Designing a minibinder against a YkgJ family protein

An arginine on one of the target's strands marks this site, with more arginines nearby and a patch of leucine, methionine and tyrosine alongside. The target is a bacterial YkgJ family cysteine cluster protein, and the binder has 90 residues. All structures and binding effects here are computed, not measured.

Target sequence: MPSTEQTAPTPDWFEGGVHFRCKGPECGDCCSGKRGPGAVWVNLAEMQQLADVMKLTLDQFTRRYVRRMGRGYSLIERANNDCIFYLPDKGCAVYEARPTQCRTYPFWGRIMAAREKWEQEAQQCPGINADETLVSAEEVRRQLKVDDGRH

Starting binder: MTKEEIKEKTKEYFKKEFGLDLDVDGLELPDKGKLIVFVYDLNINKELARASFNKDENGEYYYKSAYPGEYKDPEIDFAEVLKEFLESIR

This is the structural model for those sequences.
Amino acid sequence: MPSTEQTAPTPDWFEGGVHFRCKGPECGDCCSGKRGPGAVWVNLAEMQQLADVMKLTLDQFTRRYVRRMGRGYSLIERANNDCIFYLPDKGCAVYEARPTQCRTYPFWGRIMAAREKWEQEAQQCPGINADETLVSAEEVRRQLKVDDGRH
Amino acid sequence: MTKEEIKEKTKEYFKKEFGLDLDVDGLELPDKGKLIVFVYDLNINKELARASFNKDENGEYYYKSAYPGEYKDPEIDFAEVLKEFLESIR
Repeated sequence: MPSTEQTAPTPDWFEGGVHFRCKGPECGDCCSGKRGPGAVWVNLAEMQQLADVMKLTLDQFTRRYVRRMGRGYSLIERANNDCIFYLPDKGCAVYEARPTQCRTYPFWGRIMAAREKWEQEAQQCPGINADETLVSAEEVRRQLKVDDGRH
Repeated sequence: MTKEEIKEKTKEYFKKEFGLDLDVDGLELPDKGKLIVFVYDLNINKELARASFNKDENGEYYYKSAYPGEYKDPEIDFAEVLKEFLESIR
């Protein structure tokens, strides 16, 4: 008889949840150039939201802060690879209006693909595993979907 | 004009007038009636210019402004070229 027992997928490694809490705007670890060159990908809606917070028109914002990278658009970086909105000793200047990529971190497909990837990320992000704040698997999946939709 | 019409006409214009086979892309925020078109030369990996558009009362995009990209050509002001073209098809 052909097997009928291959019906349940393997549970995600994070089924019991994970512990994470961002240390807040003053941390800036993920914004700094210490991780090398990068990109903070933005769509036009995110550019408009940032422009609003900065009290700029969309034209003024995009002229000053947005560059094309490959097939997408990114906030510019300083020569030392810091995000343009990272202020040393103060962190992210636009924290409350962070683009989706920054808002969903660390709940990205690459990071959540395996416990090993999560633990590697914990070596760089002080909010991972360092607080008793539990993020449920359901919330992780919601964040993964939000992050996937920005592409 | 629609986003696609603007992109196509802009690409055709630069090909015809300058022999440049450029990558012309658009980012659209339809709910707020905004569009930005980027003119990019993949051969030098540089933006030449970009332009912004608003929607009119009929739902058509109209040119608002253009400004320079990364690349500064010694003989051609690509932002001015883009502006003049977009005003000509307004």

That arginine, the target's Arg68, starts out paired with binder Asp23 and resting against binder Tyr40. Each candidate mutates the working design, the best binder so far, and is compared with it.

Binding-wise, the first candidate, L27E+Y40Q+P68A, is predicted to be greatly impaired. Binder Leu27 had rested on the target's Leu44 and Tyr73, and Tyr40 on Arg68, while binder Pro68 only grazed target Arg63. No reliable pose emerges, but a charge pushed into a greasy patch is a plausible cause.

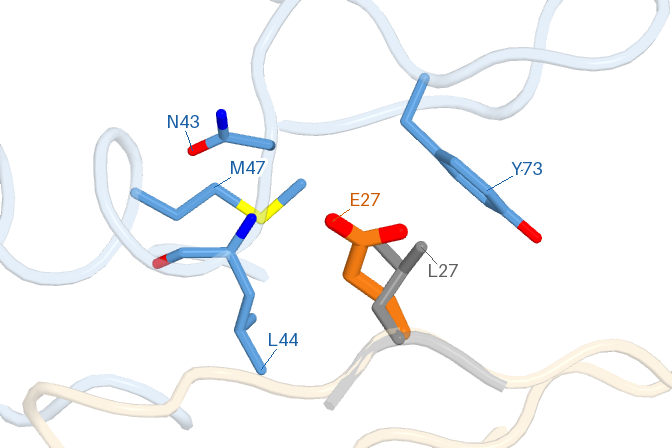
L27E on the earlier pose near target Leu44, Met47 and Tyr73, with the old side chain gray, the new orange and target residues blue. Only one of the repeated predictions is pictured each time, with dashes for its possible hydrogen bonds; the discussion ignores those that don't recur across predictions.

The Y40A+L42E+Y67E+E80K candidate, set against the working design, is a much stronger predicted binder. Binder Glu42 forms a salt bridge with target Arg71, where leucine had no steady partner. Glu67 trades tyrosine's hydrogen bond to target Thr62 for a salt bridge with Arg63. Ala40 still touches Arg68, and helical position 80 stays clear. The pose shifts, letting binder Asp25 pair with Arg68 too. Charge matching probably helps, though no mutation is isolated. All four are carried forward.

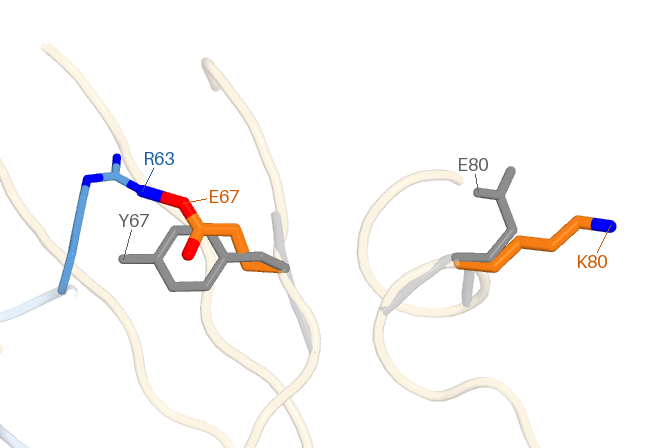
Y67E and E80K, with target Arg63 and the old binder laid onto the new pose.

Following G26A+F38L+S52D, predicted binding falls sharply, with no dependable pose. Binder Phe38 had lain against target Arg68 and Tyr73, Gly26 had brushed Tyr73, and Ser52 had hydrogen-bonded to Arg63. Leucine lacks the flat ring that suits such neighbours, which may contribute.

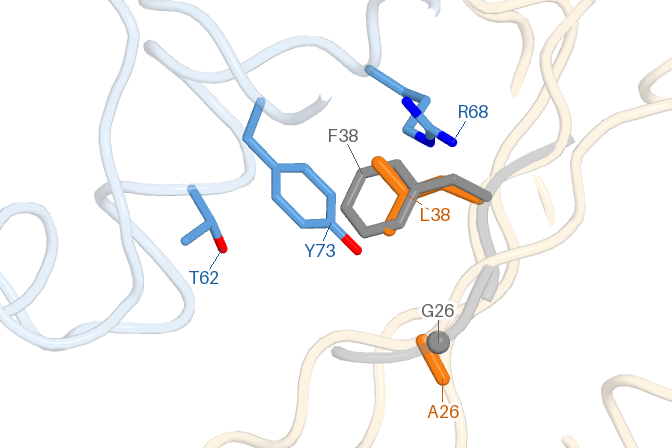
F38L and G26A near target Thr62, Arg68 and Tyr73.

For binding, G26T+P30S+A40G+E47L is predicted to be a step down. Binder Ser30 loses proline's contact with target Leu44, and Gly40 loses Arg68. Leu47 gives up glutamate's hydrogen bond to the Arg68 backbone and meets target Ile76 and Ile84 in a different pose, where Thr26 skims Met54. The new hydrophobic contacts apparently do not repay the losses.

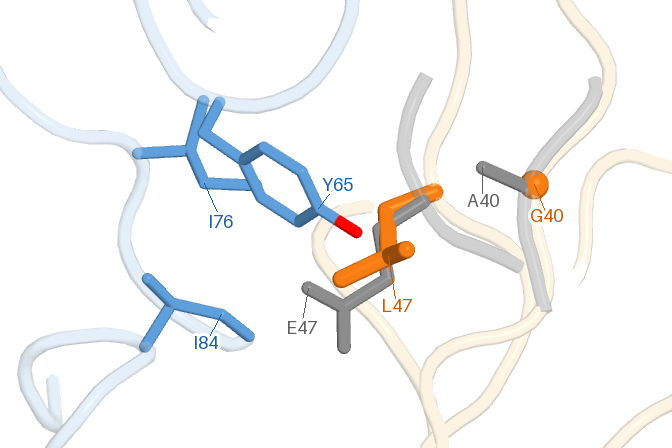
E47L and A40G near target Tyr65, Ile76 and Ile84, with the old binder laid onto the new pose.

The D23E+P30R+K34Y+E47R candidate is modelled as a far weaker binder than the working design, and its placement is uncertain. It alters the salt bridges from binder Asp23 to target Arg68 and from Lys34 to Asp59, plus Pro30's packing. Arginine at 47 also puts positive charge beside Arg68, where repulsion is likely.

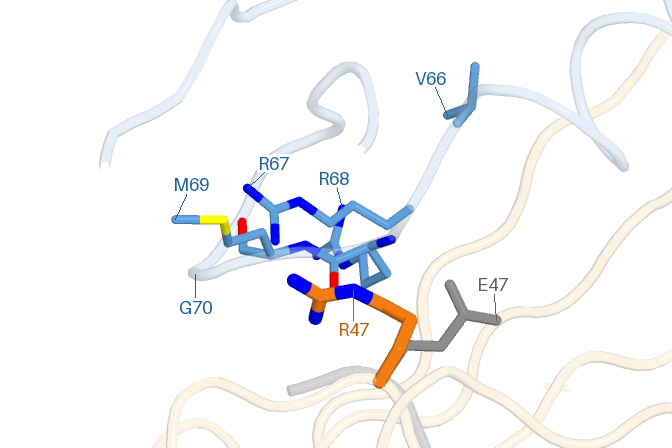
E47R on the earlier pose, beside target Val66 through Gly70.

With A40W+N45L, computed binding drops steeply and no convincing pose remains. Tryptophan may be too bulky where binder Ala40 met target Arg68. Asn45 had touched target Met69 and hydrogen-bonded to the Gly70 backbone, a bond leucine's side chain cannot make.

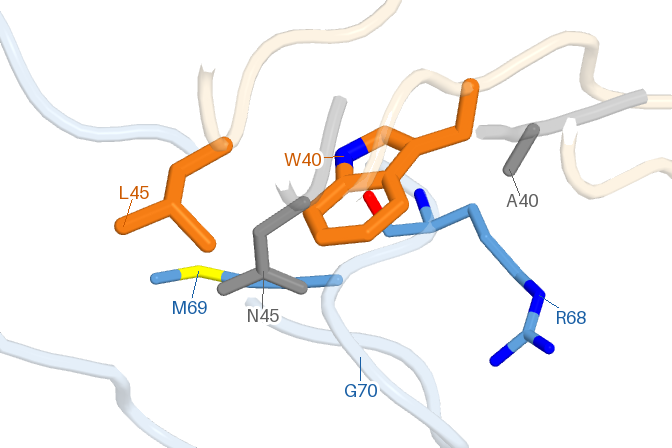
A40W and N45L near target Arg68, Met69 and Gly70.

Binding-wise, L27M+N45D+K80E is predicted to be essentially unchanged. Binder Met27 keeps target Leu44 and Met47 and adds Thr62 and Tyr73, while Ile36 loses Thr62. Asp45 preserves asparagine's contacts, and position 80 again touches nothing steadily. These similar side chains at the interface seem tolerated, but the working design stays as it is.

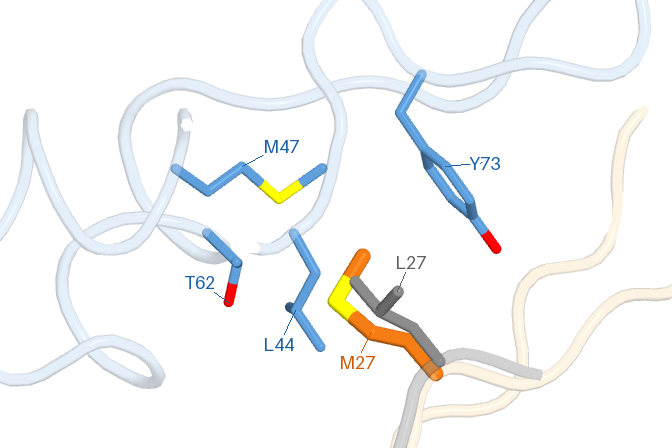
L27M among target Leu44, Met47, Thr62 and Tyr73.

The E28V+P30K+A40G candidate is expected to bind more weakly than the working design. Binder position 28 just brushes target Leu44 either way, but Lys30 loses Leu44, Gly40 loses Arg68, and Ile36 slips off Thr62. Small packing contacts may add up.

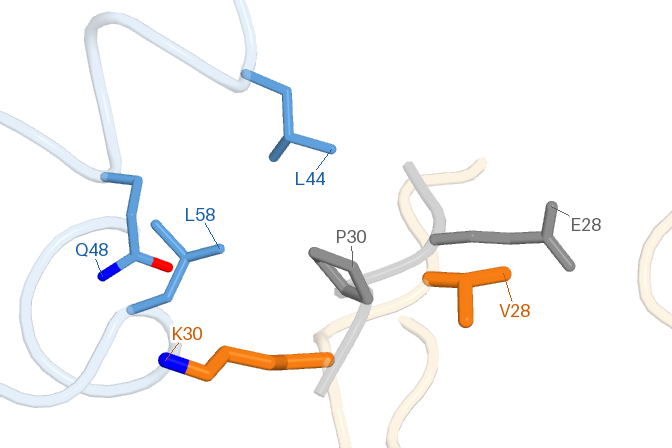
P30K and E28V near target Leu44, Gln48 and Leu58.

After F38L+E47Q+E70Q, predicted binding is greatly reduced, and no pose can be trusted. The binder loses the Phe38 ring and two negative charges: Glu47, beside target Arg68, and Glu70, paired with Arg67. Glutamine has glutamate's shape but cannot form a salt bridge.

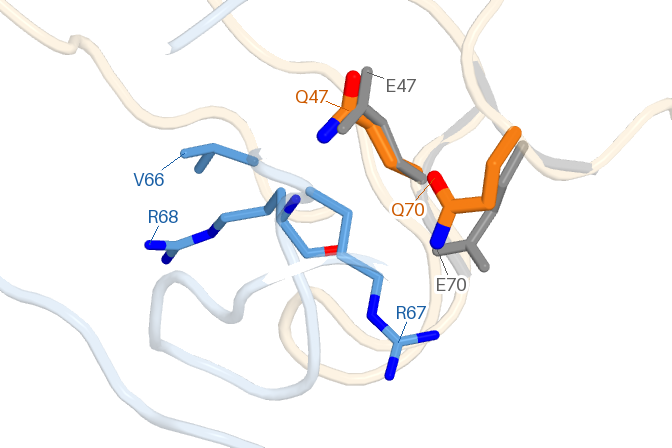
E70Q and E47Q on the earlier pose, near target Val66, Arg67 and Arg68.

In binding terms, D25N+E28Q+E42Y+E70I is computed to be severely impaired, again without a credible pose. Binder Glu28 was peripheral, but Asp25, Glu42 and Glu70 had paired with target Arg68, Arg71 and Arg67 respectively. Removing those charges together probably explains the fall.

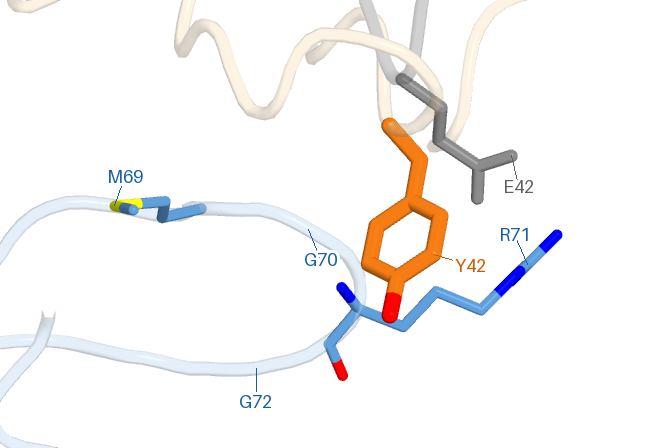
E42Y on the earlier pose, near target Met69 through Gly72.

Against the working design, G26N+E47R is a much weaker predicted binder, with no clear placement. Arginine again replaces the binder glutamate that held target Arg68's backbone, suggesting charge repulsion. Losing the flexible Gly26, next to target Tyr73, could also matter.

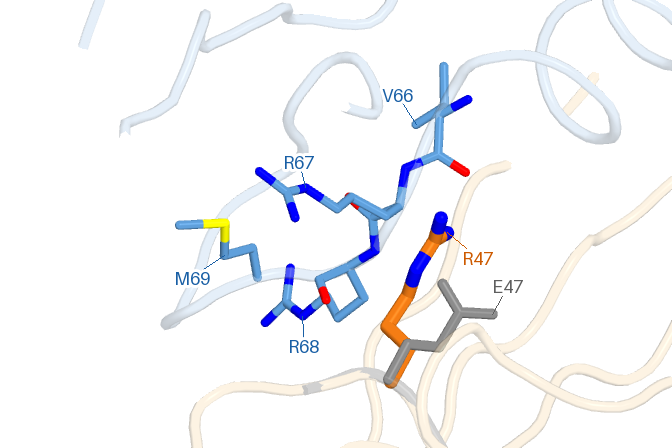
E47R on the earlier pose, beside target Val66 through Met69.

Following K64E+E70D, predicted binding is enhanced. Binder Asp70 keeps the salt bridge to target Arg67 with a shorter side chain and less packing. Glu64 grazes target Arg63, where lysine had no steady contact, though binder Lys34 now sits near that arginine too. A more negative binder surface may suit the site, but the contacts do not clearly explain the gain. Both mutations join the working design.

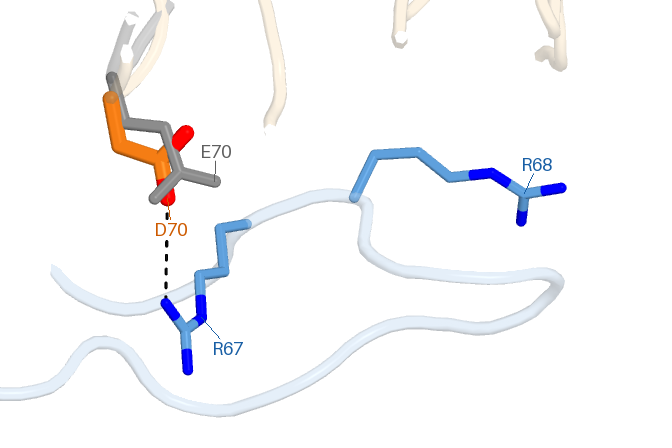
E70D near target Arg67 and Arg68.

Binding-wise, A40Y+S52A+A79K is predicted to be much poorer. Binder Tyr40 reaches across target Arg68, Met69 and Gly70, hydrogen-bonding to Gly70's backbone, yet the Glu42 salt bridge to Arg71 disappears. Ala52 loses serine's hydrogen bond to Arg63, and position 79 stays off the interface. The large ring may cost a better interaction than it supplies.

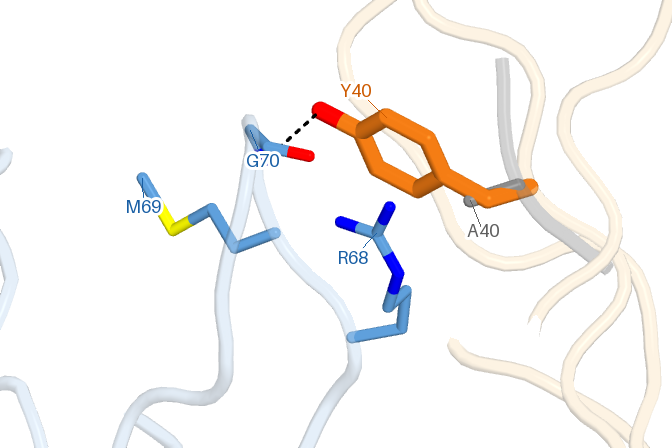
A40Y against target Arg68, Met69 and Gly70.

The L29I+A40R+R50H+D70S candidate is expected to bind far more weakly than the working design, and has no reliable pose. Binder Leu29 had touched target Leu58 and Asp59, and Arg50 had hydrogen-bonded to the Thr62 and Val66 backbones, perhaps beyond histidine's reach. Arg40 would face target Arg68, and Ser70 removes the charge paired with Arg67.

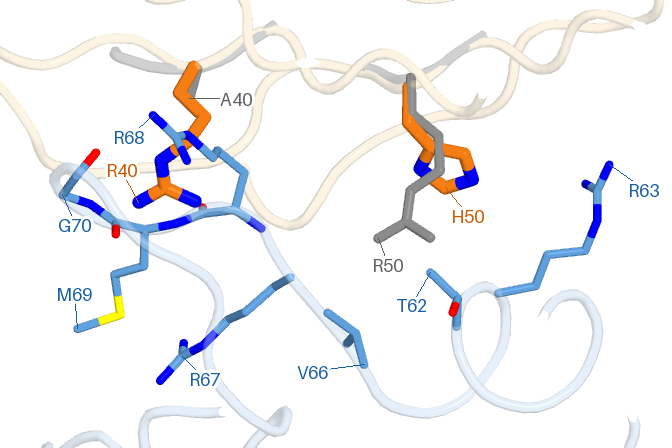
R50H and A40R on the earlier pose, near target Thr62, Arg63 and Val66 through Gly70.

With R50K+S52A+A79K, modelled binding improves. Binder Lys50 keeps the hydrogen bond to target Val66, drops the one to Thr62, and joins Ala52 in packing against Arg63. Lys79 remains clear. Binder Pro30, Phe38 and Glu47 gain contacts with target Leu58, Val66 and Arg67 respectively. S52A+A79K also accompanied A40Y, so the contrast points to lysine helping at 50, tyrosine hurting at 40, or both. All three mutations are kept.

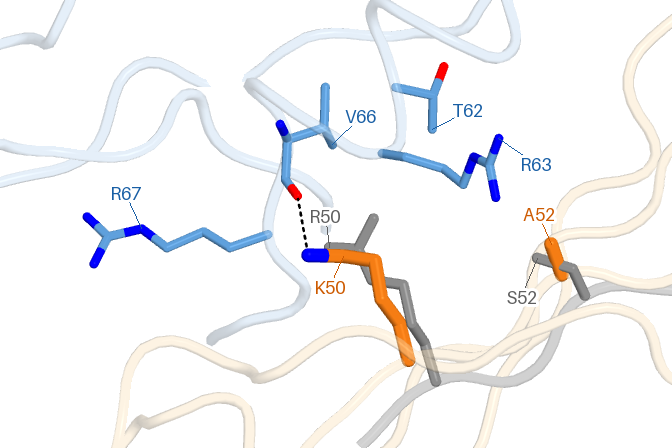
R50K and S52A near target Thr62, Arg63, Val66 and Arg67.

As for binding, D23A+D70R is predicted to be greatly impaired. Binder Ala23 loses the salt bridge to target Arg68. Arg70 abandons target Arg67 for the backbone of Glu77 and Arg78, while binder Ala40 and Glu42 lose Arg68 and Arg71. Removing two acidic anchors seems to loosen their neighbours too.

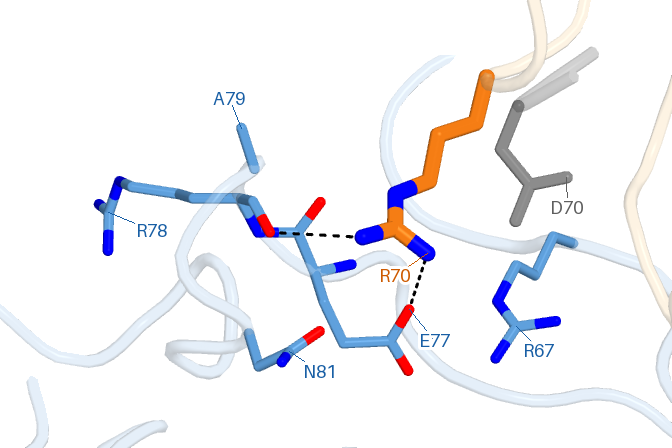
D70R with target Arg67, Glu77 and Arg78.

The best design is therefore Y40A+L42E+R50K+S52A+K64E+Y67E+E70D+A79K+E80K. It has a confidently modelled interface and far stronger predicted binding than the start.

Final binder: MTKEEIKEKTKEYFKKEFGLDLDVDGLELPDKGKLIVFVADENINKELAKAAFNKDENGEYYYESAEPGDYKDPEIDFKKVLKEFLESIR

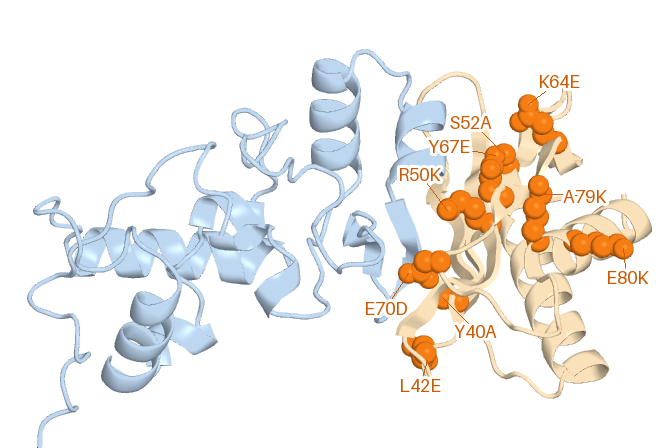
The final complex, with the target pale blue, the binder pale orange and side chains that differ from the start as orange spheres.

The predictions favor a binder that answers this target's arginines with acids: Asp23 and Asp25 for Arg68, Glu42 for Arg71, Glu67 for Arg63 and Asp70 for Arg67. They also favor hydrogen bonds to the target's backbone, from binder Asn45 or Asp45 to Gly70, Glu47 to Arg68 and Lys50 to Val66.

For packing, they favor leucine or methionine at binder position 27 against target Leu44, Met47 and Tyr73, proline at 30 near Leu58, phenylalanine at 38 against Val66, Arg68 and Tyr73, and a small alanine at 40. Since mutations came in groups, these individual preferences are inferences. On that evidence, avoid charge at 27, bulk or glycine at 40, arginine at 47 or 70, and removal of the acids facing the target's arginines.